# Mutational analysis of a minibinder against kinesin associated protein 3

The target is kinesin associated protein 3 from microbats (Microchiroptera), and the sequence used may represent a single domain. Its binding site consists mainly of β-strands, with adjoining loops and part of a helix, and mixes nonpolar with charged side chains.

Target sequence: MQGEDARYLKRKVKGGNIDVHPSEKALIVQYEVEATILGEMGDPMLGERKECQKIIRLKSLNANTDITSLARKVVEECKLIHPSKLNEVEQLLYYLQNRRDSLSGKVL

The starting binder has 89 residues and meets this site through helices 3 and 4 and a short C-terminal strand.

Starting sequence: SYFEERLKRIRDMIKAFKALKAAKRKGNDGSAAILSKFEIEAFGEFIENALIQLVAQLLKNGASKAALKAVQSLYLEVIEIEFSDFDFD

The two are predicted to dock like this:
Amino acid sequence: MQGEDARYLKRKVKGGNIDVHPSEKALIVQYEVEATILGEMGDPMLGERKECQKIIRLKSLNANTDITSLARKVVEECKLIHPSKLNEVEQLLYYLQNRRDSLSGKVL
Amino acid sequence: SYFEERLKRIRDMIKAFKALKAAKRKGNDGSAAILSKFEIEAFGEFIENALIQLVAQLLKNGASKAALKAVQSLYLEVIEIEFSDFDFD
């Protein structure tokens, strides 16, 4: 008649570094997922972590794209990106906008 | 065993979840059909809840750390699928 709550398994998702994809018009967001099993007294019993990547493909990015507007949308829609990284996202998108395909693998 | 059979069913659901997300993102013209983004997301949530219920049951039954770890690993897989590819127009 008790202990029906599913509080025994907690998840945590932490955003992290943002890079450009080496060959596609895309951003790569590195993030970490953590799952923690709690005992009946709320004590952590078992934790596990996994490092993950999320690829954000910018299919419509071209020379005429308003980078400021696109960066704002990316930050708003991707919960893994902290809003304070807006300027960093702008710089990465500007790089992607001006990168030649033959220069794949160069990241600044 | 009963536990291993439940894990197998959950693994099969995770495979189906991943396949559904991939198929939906590959531009099916049938996106207005019965199976919507909302329904695919609800399936992911259903799998998460099944894993949470399984952990609760394992804790009540005094299950091994190995059993808890197996369920925990599946939970991480589901979360990763939920946060996978994100395309901008």
């Amino acid at each position: 008649m008790q202990g029906e709550d599913a509080r025994y398994l907690k998840r945590k998702v932490k955003g992290g570094n943002i890079d450009v994809h080496p060959s596609e018009k895309a951003l790569i967001v590195q993030y970490e997922v953590e799952a923690t099993i709690l005992g009946e007294m709320g004590d952590p019993m078992l934790g596990e972590r996994k490092e993950c990547q999320k690829i954000i493909r910018l299919k419509s990015l071209n020379a005429n794209t308003d980078i400021t507007s696109l960066a704002r949308k990316v930050v708003e829609e991707c919960k893994l990106i902290h809003p304070s990284k807006l300027n960093e996202v702008e710089q990465l998108l500007y790089y992607l906008q001006n990168r030649r395909d033959s220069l794949s693998g160069k990241v600044l | 065993s009963y536990f291993e059979e439940r894990l197998k069913r959950i693994r099969d659901m995770i495979k189906a979840f991943k396949a559904l997300k991939a198929a939906k993102r590959k531009g099916n013209d049938g996106s207005a059909a019965i199976l919507s983004k909302f329904e695919i997301e609800a399936f992911g949530e259903f799998i998460e809840n099944a894993l949470i219920q399984l952990v609760a049951q394992l804790l009540k039954n005094g299950a091994s750390k190995a059993a808890l770890k197996a369920v925990q690993s599946l939970y991480l897989e589901v979360i990763e699928i939920e946060f996978s590819d994100f395309d901008f127009d």

All structures and effects on binding described here come from computation, not measurement. Each variant is built from and compared with the current lead, initially the starting design.

## 1. Q72H+Y75M

Q72H+Y75M is predicted to be severely damaging. In the current lead, Gln72 of helix 4 hydrogen-bonds to the backbone of target Ala35 and Leu46, while Tyr75 rests on target Leu9, Arg11 and Ala35. The variant cannot be placed reliably on the target, and neither mutation can be singled out as the cause.

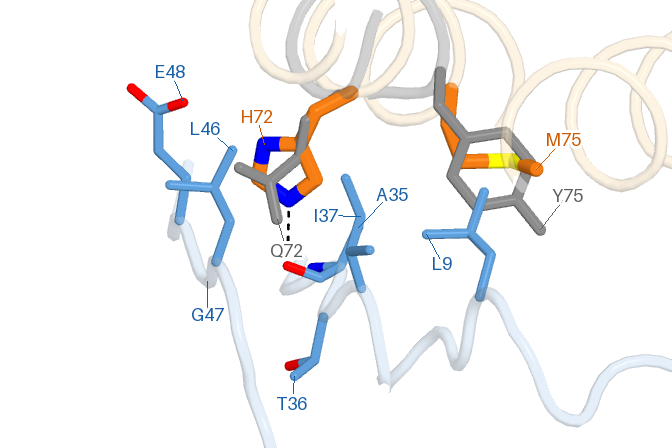
Q72H+Y75M near target Leu9, Ala35 and Leu46, with old side chains in gray, new ones in orange and target residues in blue. Throughout, dashed lines are the polar contacts of just the one model drawn; the discussion ignores those that don't recur across predictions.

## 2. S73D+Y75L

S73D+Y75L is expected to give a much weaker binder, and no dependable binding geometry emerges. Binder Ser73 grazes target Glu48, so aspartate could introduce charge repulsion. The loss of binder Tyr75, shared with variant 1, suggests that its broad aromatic ring matters, although neither variant isolates it.

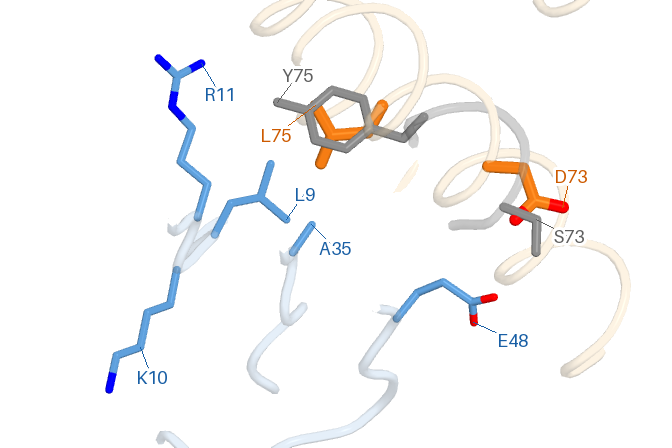
S73D+Y75L with target Leu9, Arg11, Ala35 and Glu48.

## 3. L76T

L76T is predicted to be damaging. Leu76 on binder helix 4 covers target Val33, Glu34, Ala35 and Glu48, of which threonine reaches only Val33. Binder Ser73 gains hydrogen bonds to target Glu48, but these apparently cannot replace the packing of a larger nonpolar side chain.

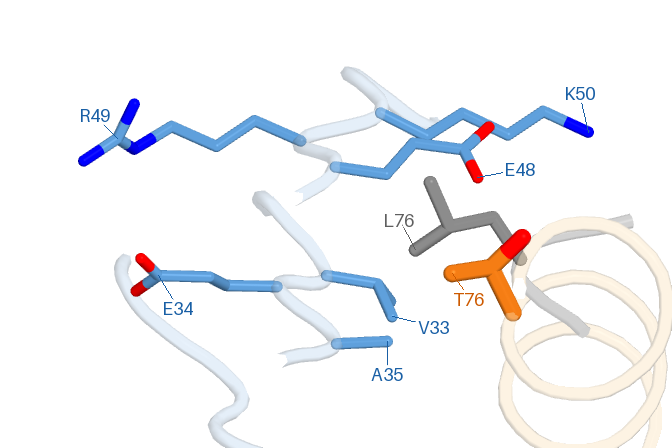
L76T with target Val33, Glu34, Ala35 and Glu48.

## 4. F83E+D87Q

F83E+D87Q is predicted to be tolerated, leaving the current lead in place. At the end of helix 4, Glu83 keeps the contact with target Tyr31 but trades those with Val13 and Leu80 for a salt bridge to Arg11. Binder Gln87 touches target Arg57 and Lys59 without the former salt bridge to Lys59. Gains and losses may cancel.

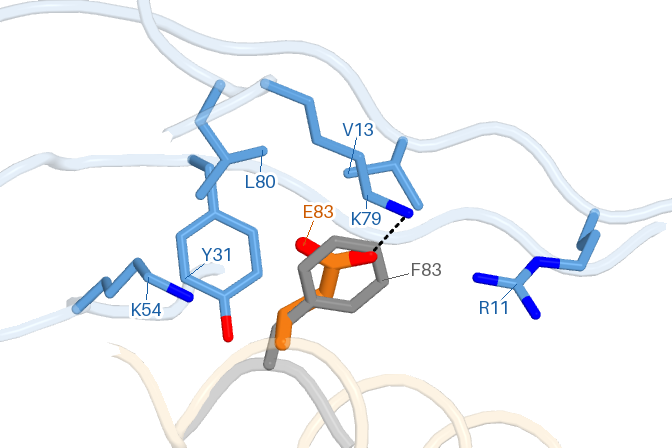
F83E with target Arg11, Val13, Tyr31 and Leu80.

## 5. L51R

A far weaker binder is expected from L51R. Leu51 on binder helix 3 has no persistent contact with the target, and the variant yields no reliable complex, so contacts do not explain the result. The new charge might disturb the packing of the binder's own helices.

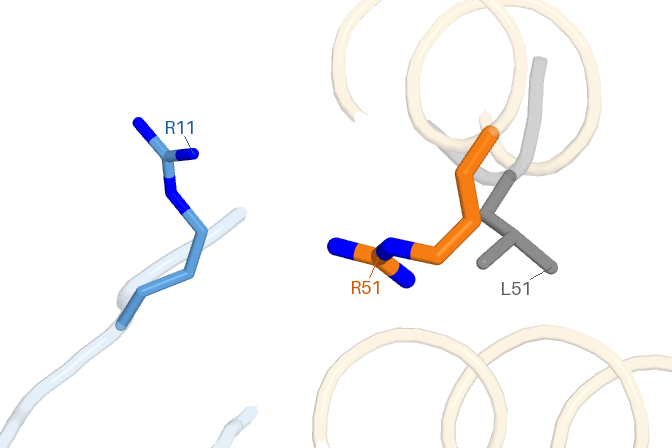
L51R with target Arg11.

## 6. I52Q

I52Q is predicted to be advantageous, and this variant becomes the current lead. Ile52 on binder helix 3 lies against target Ala6 and Leu9, whereas glutamine contacts Arg7 and Leu9 and hydrogen-bonds to the backbone of Tyr8 and Leu9. Pairing an amide with these backbone groups probably outweighs the accompanying loss of packing around target Ile37.

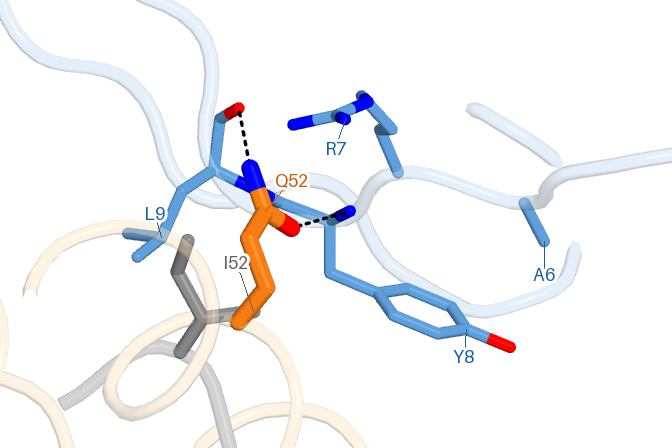
I52Q with target Ala6, Arg7, Tyr8 and Leu9.

## 7. L59Q

With L59Q, the binder is expected to be weaker. Leu59 on helix 3 sits against target Tyr8 and Met45. Glutamine keeps the Tyr8 contact and bonds to the backbone of target Leu38, but loses Met45. Here, nonpolar packing seems worth more than an added hydrogen bond.

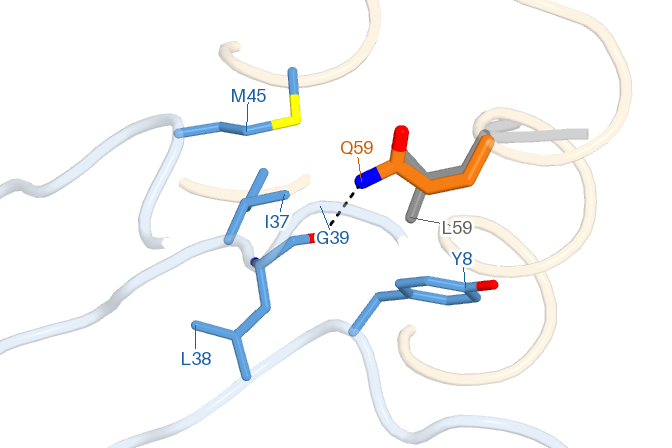
L59Q with target Tyr8, Leu38 and Met45.

## 8. Q52W+Q72H

Q52W+Q72H is predicted to be highly damaging. Binder Trp52 touches target Asp5, Tyr8 and Leu9 but lacks glutamine's hydrogen bonds to the backbone. Binder His72 keeps the bond to target Ala35 and loses that to Leu46, despite touching more of the strand. Lost bonds or poorly fitting rings at either position could be responsible.

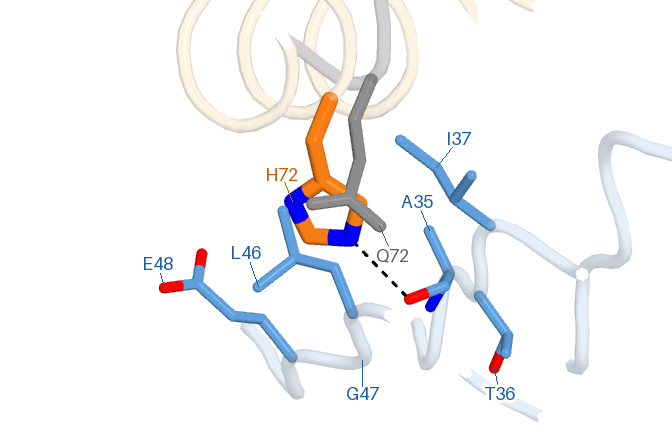
Q72H with target Ala35, Ile37, Leu46 and Glu48.

## 9. K69R+F86Q

K69R+F86Q is expected to produce a stronger binder, and both mutations are carried forward. Binder residue 69 contacts target Leu46 before and after. On the binder's strand, Phe86 leans on target Lys54 and Cys78, while Gln86 hydrogen-bonds to Lys54 and the Glu77 backbone and pairs its own backbone with target Ile55 and Arg57. Binder Asp87 also gains a salt bridge to Arg57. Better strand pairing is a plausible explanation, though the mutations are not tested separately.

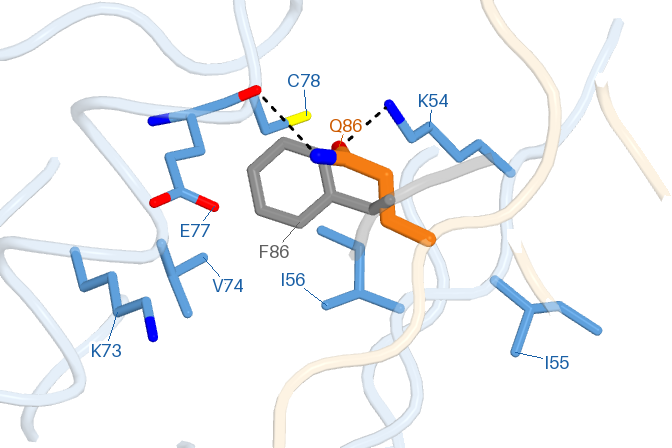
F86Q with target Lys54, Ile55, Glu77 and Cys78.

## 10. L76M+F88A

L76M+F88A is predicted to be neutral and is not retained. Binder Met76 stays on target Val33 and Glu48, exchanging Ala35 for Lys50. Binder Ala88 gives up the ring's packing against target Ile56, Lys73, Val74 and Glu77 but still pairs with the Arg57 backbone, which may help hold the strand in place.

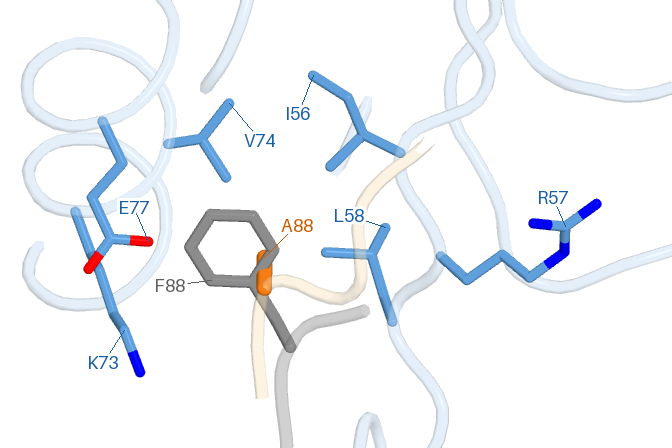
F88A with target Ile56, Lys73, Val74 and Glu77.

## 11. N49K+Q86R

For N49K+Q86R, predicted binding is essentially unchanged, and the current lead stands. Binder Asn49 only brushes target Arg7, whereas lysine reaches target Gln2. Binder Arg86 keeps none of glutamine's steady contacts. New contacts between helix 3 and target Asp5 and Ala6 may compensate, or the bonds of Gln86 may be dispensable.

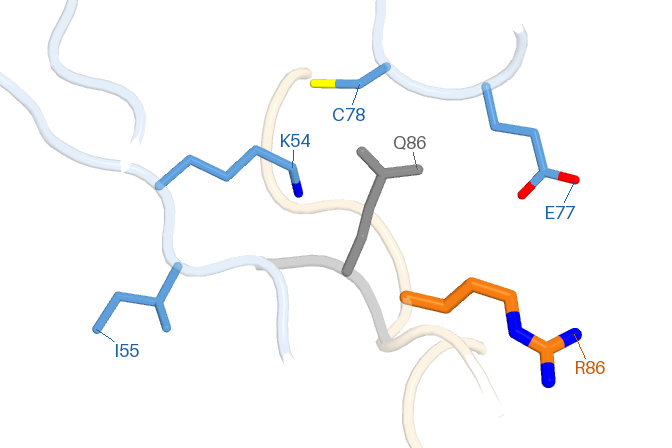
Q86R with target Lys54, Ile55 and Glu77.

## 12. I79V+D85Q

The I79V+D85Q variant is expected to be a weaker binder. Val79 on helix 4 still meets target Arg11 and Val33, with a smaller side chain. In the following loop, Gln85 replaces a salt bridge to target Arg57 with a hydrogen bond and loses contact with target Ile55. Binder Asp87 also loses its salt bridge to Arg57, so reduced charge pairing may contribute.

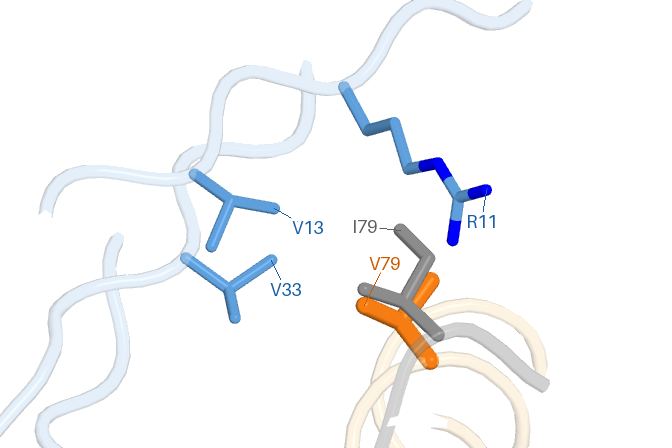
I79V with target Arg11, Val13 and Val33.

## 13. Q72T+F83Q

Q72T+F83Q is predicted to be tolerated but is not carried forward. Binder Thr72 fits against target Ala35, Leu46 and Glu48 without glutamine's hydrogen bonds, while binder Gln83 keeps target Tyr31 and Leu80 and loses Val13. A new salt bridge from binder Arg69 to target Glu48 may offset these losses.

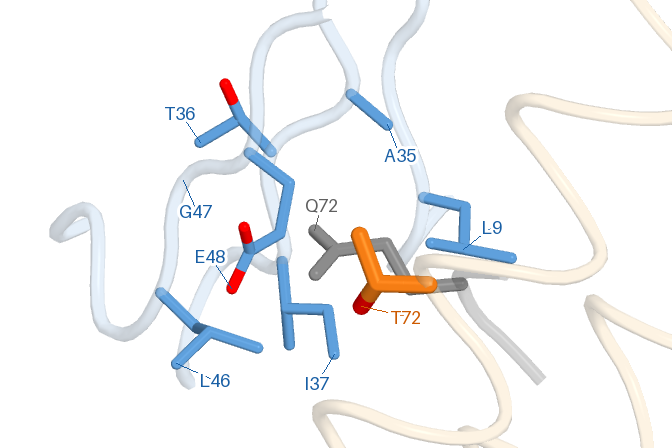
Q72T with target Ala35, Leu46 and Glu48.

## 14. Q72V+L76I

A stronger binder is expected from Q72V+L76I, which becomes the current lead. Binder Val72 forgoes hydrogen bonds to target Ala35 and Leu46 but touches both, along with Ile37 and Glu48. Binder Ile76 keeps leucine's partners and adds target Lys50, and binder Ser73 gains a hydrogen bond to Glu48. Together, the two β-branched side chains appear to fit the face of the sheet more closely.

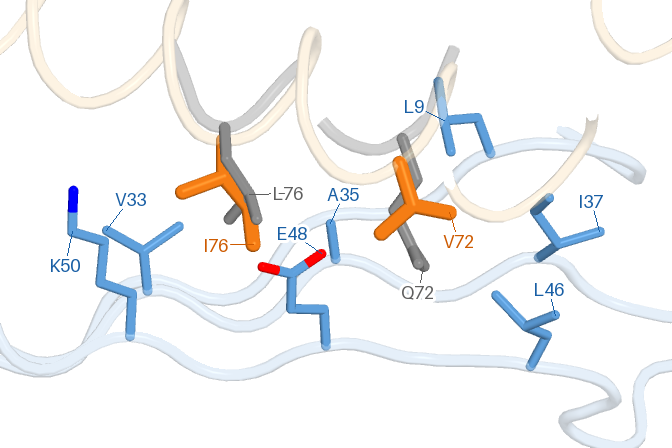
Q72V+L76I with target Val33, Ala35, Ile37, Leu46, Glu48 and Lys50.

## 15. A56G+F88I

A56G+F88I is predicted to be tolerated, without displacing the current lead. Glycine at binder position 56 loses most of the contact with target Tyr8. Binder Ile88 preserves both the backbone pairing and the packing against target Ile56, Lys73, Val74 and Glu77, suggesting that this patch needs no aromatic ring.

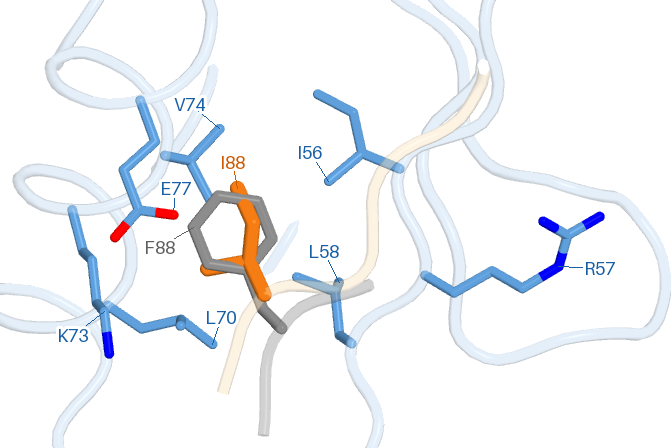
F88I with target Ile56, Lys73, Val74 and Glu77.

## 16. E48D

The predicted effect of E48D is neutral, and it is not kept. Binder Glu48 scarcely reaches target Arg11, whereas aspartate forms salt bridges with target Arg7 and Arg11. The contacts do not explain the lack of gain, although exposed salt bridges often contribute little.

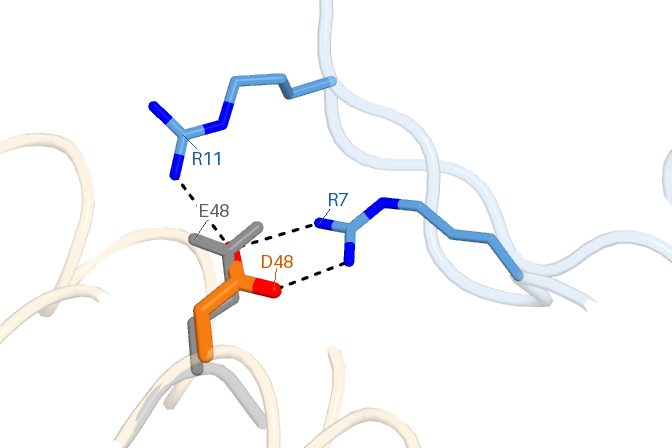
E48D with target Arg7 and Arg11.

## 17. I76L+Q86L

I76L+Q86L is predicted to be damaging. Binder Leu76 no longer reaches target Lys50, and nearby Val72 and Ser73 lose, respectively, packing on target Ala35 and a hydrogen bond to target Glu48. Binder Leu86 maintains strand pairing but cannot make glutamine's side-chain bonds to target Lys54 and Glu77. Either set of losses could account for the result.

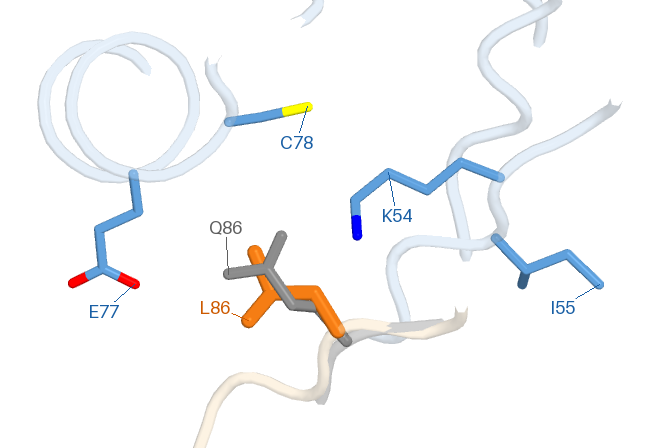
Q86L with target Lys54, Ile55 and Glu77.

## Final design and target preferences

The best design is variant 14, which carries I52Q+K69R+Q72V+L76I+F86Q and is expected to be a much stronger binder than the starting design. Its interface is modelled with confidence.

Final sequence: SYFEERLKRIRDMIKAFKALKAAKRKGNDGSAAILSKFEIEAFGEFIENALQQLVAQLLKNGASKAALRAVVSLYIEVIEIEFSDQDFD

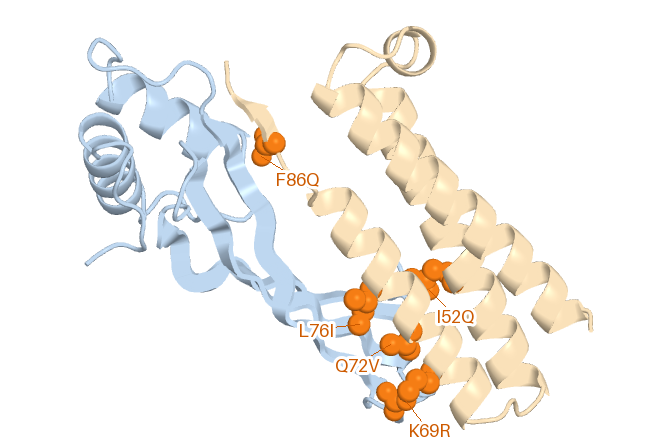
The final complex, with the target in pale blue, the binder in pale orange and side chains that differ from the start as orange spheres.

The predictions favor a nonpolar face on binder helix 4, with Val72, Tyr75, Ile76 and Ile79 covering the target sheet around Leu9, Val33, Ala35 and Ile37. On helix 3, they favor glutamine at 52 to bond with the target backbone and leucine at 59 to pack against target Tyr8 and Met45. At the binder's C-terminus, the preferred arrangement pairs backbones with target Ile55, Arg57 and Lys59 and includes an acidic residue at 85 and a polar one at 86, though this evidence comes from double mutations. Binder positions 83 and 88 appear permissive despite their extensive contacts.

The predictions argue against arginine at binder position 51, glutamine at 59 and threonine at 76. Histidine at 72 and replacement of Tyr75 also seem best avoided, although each is seen only alongside another mutation.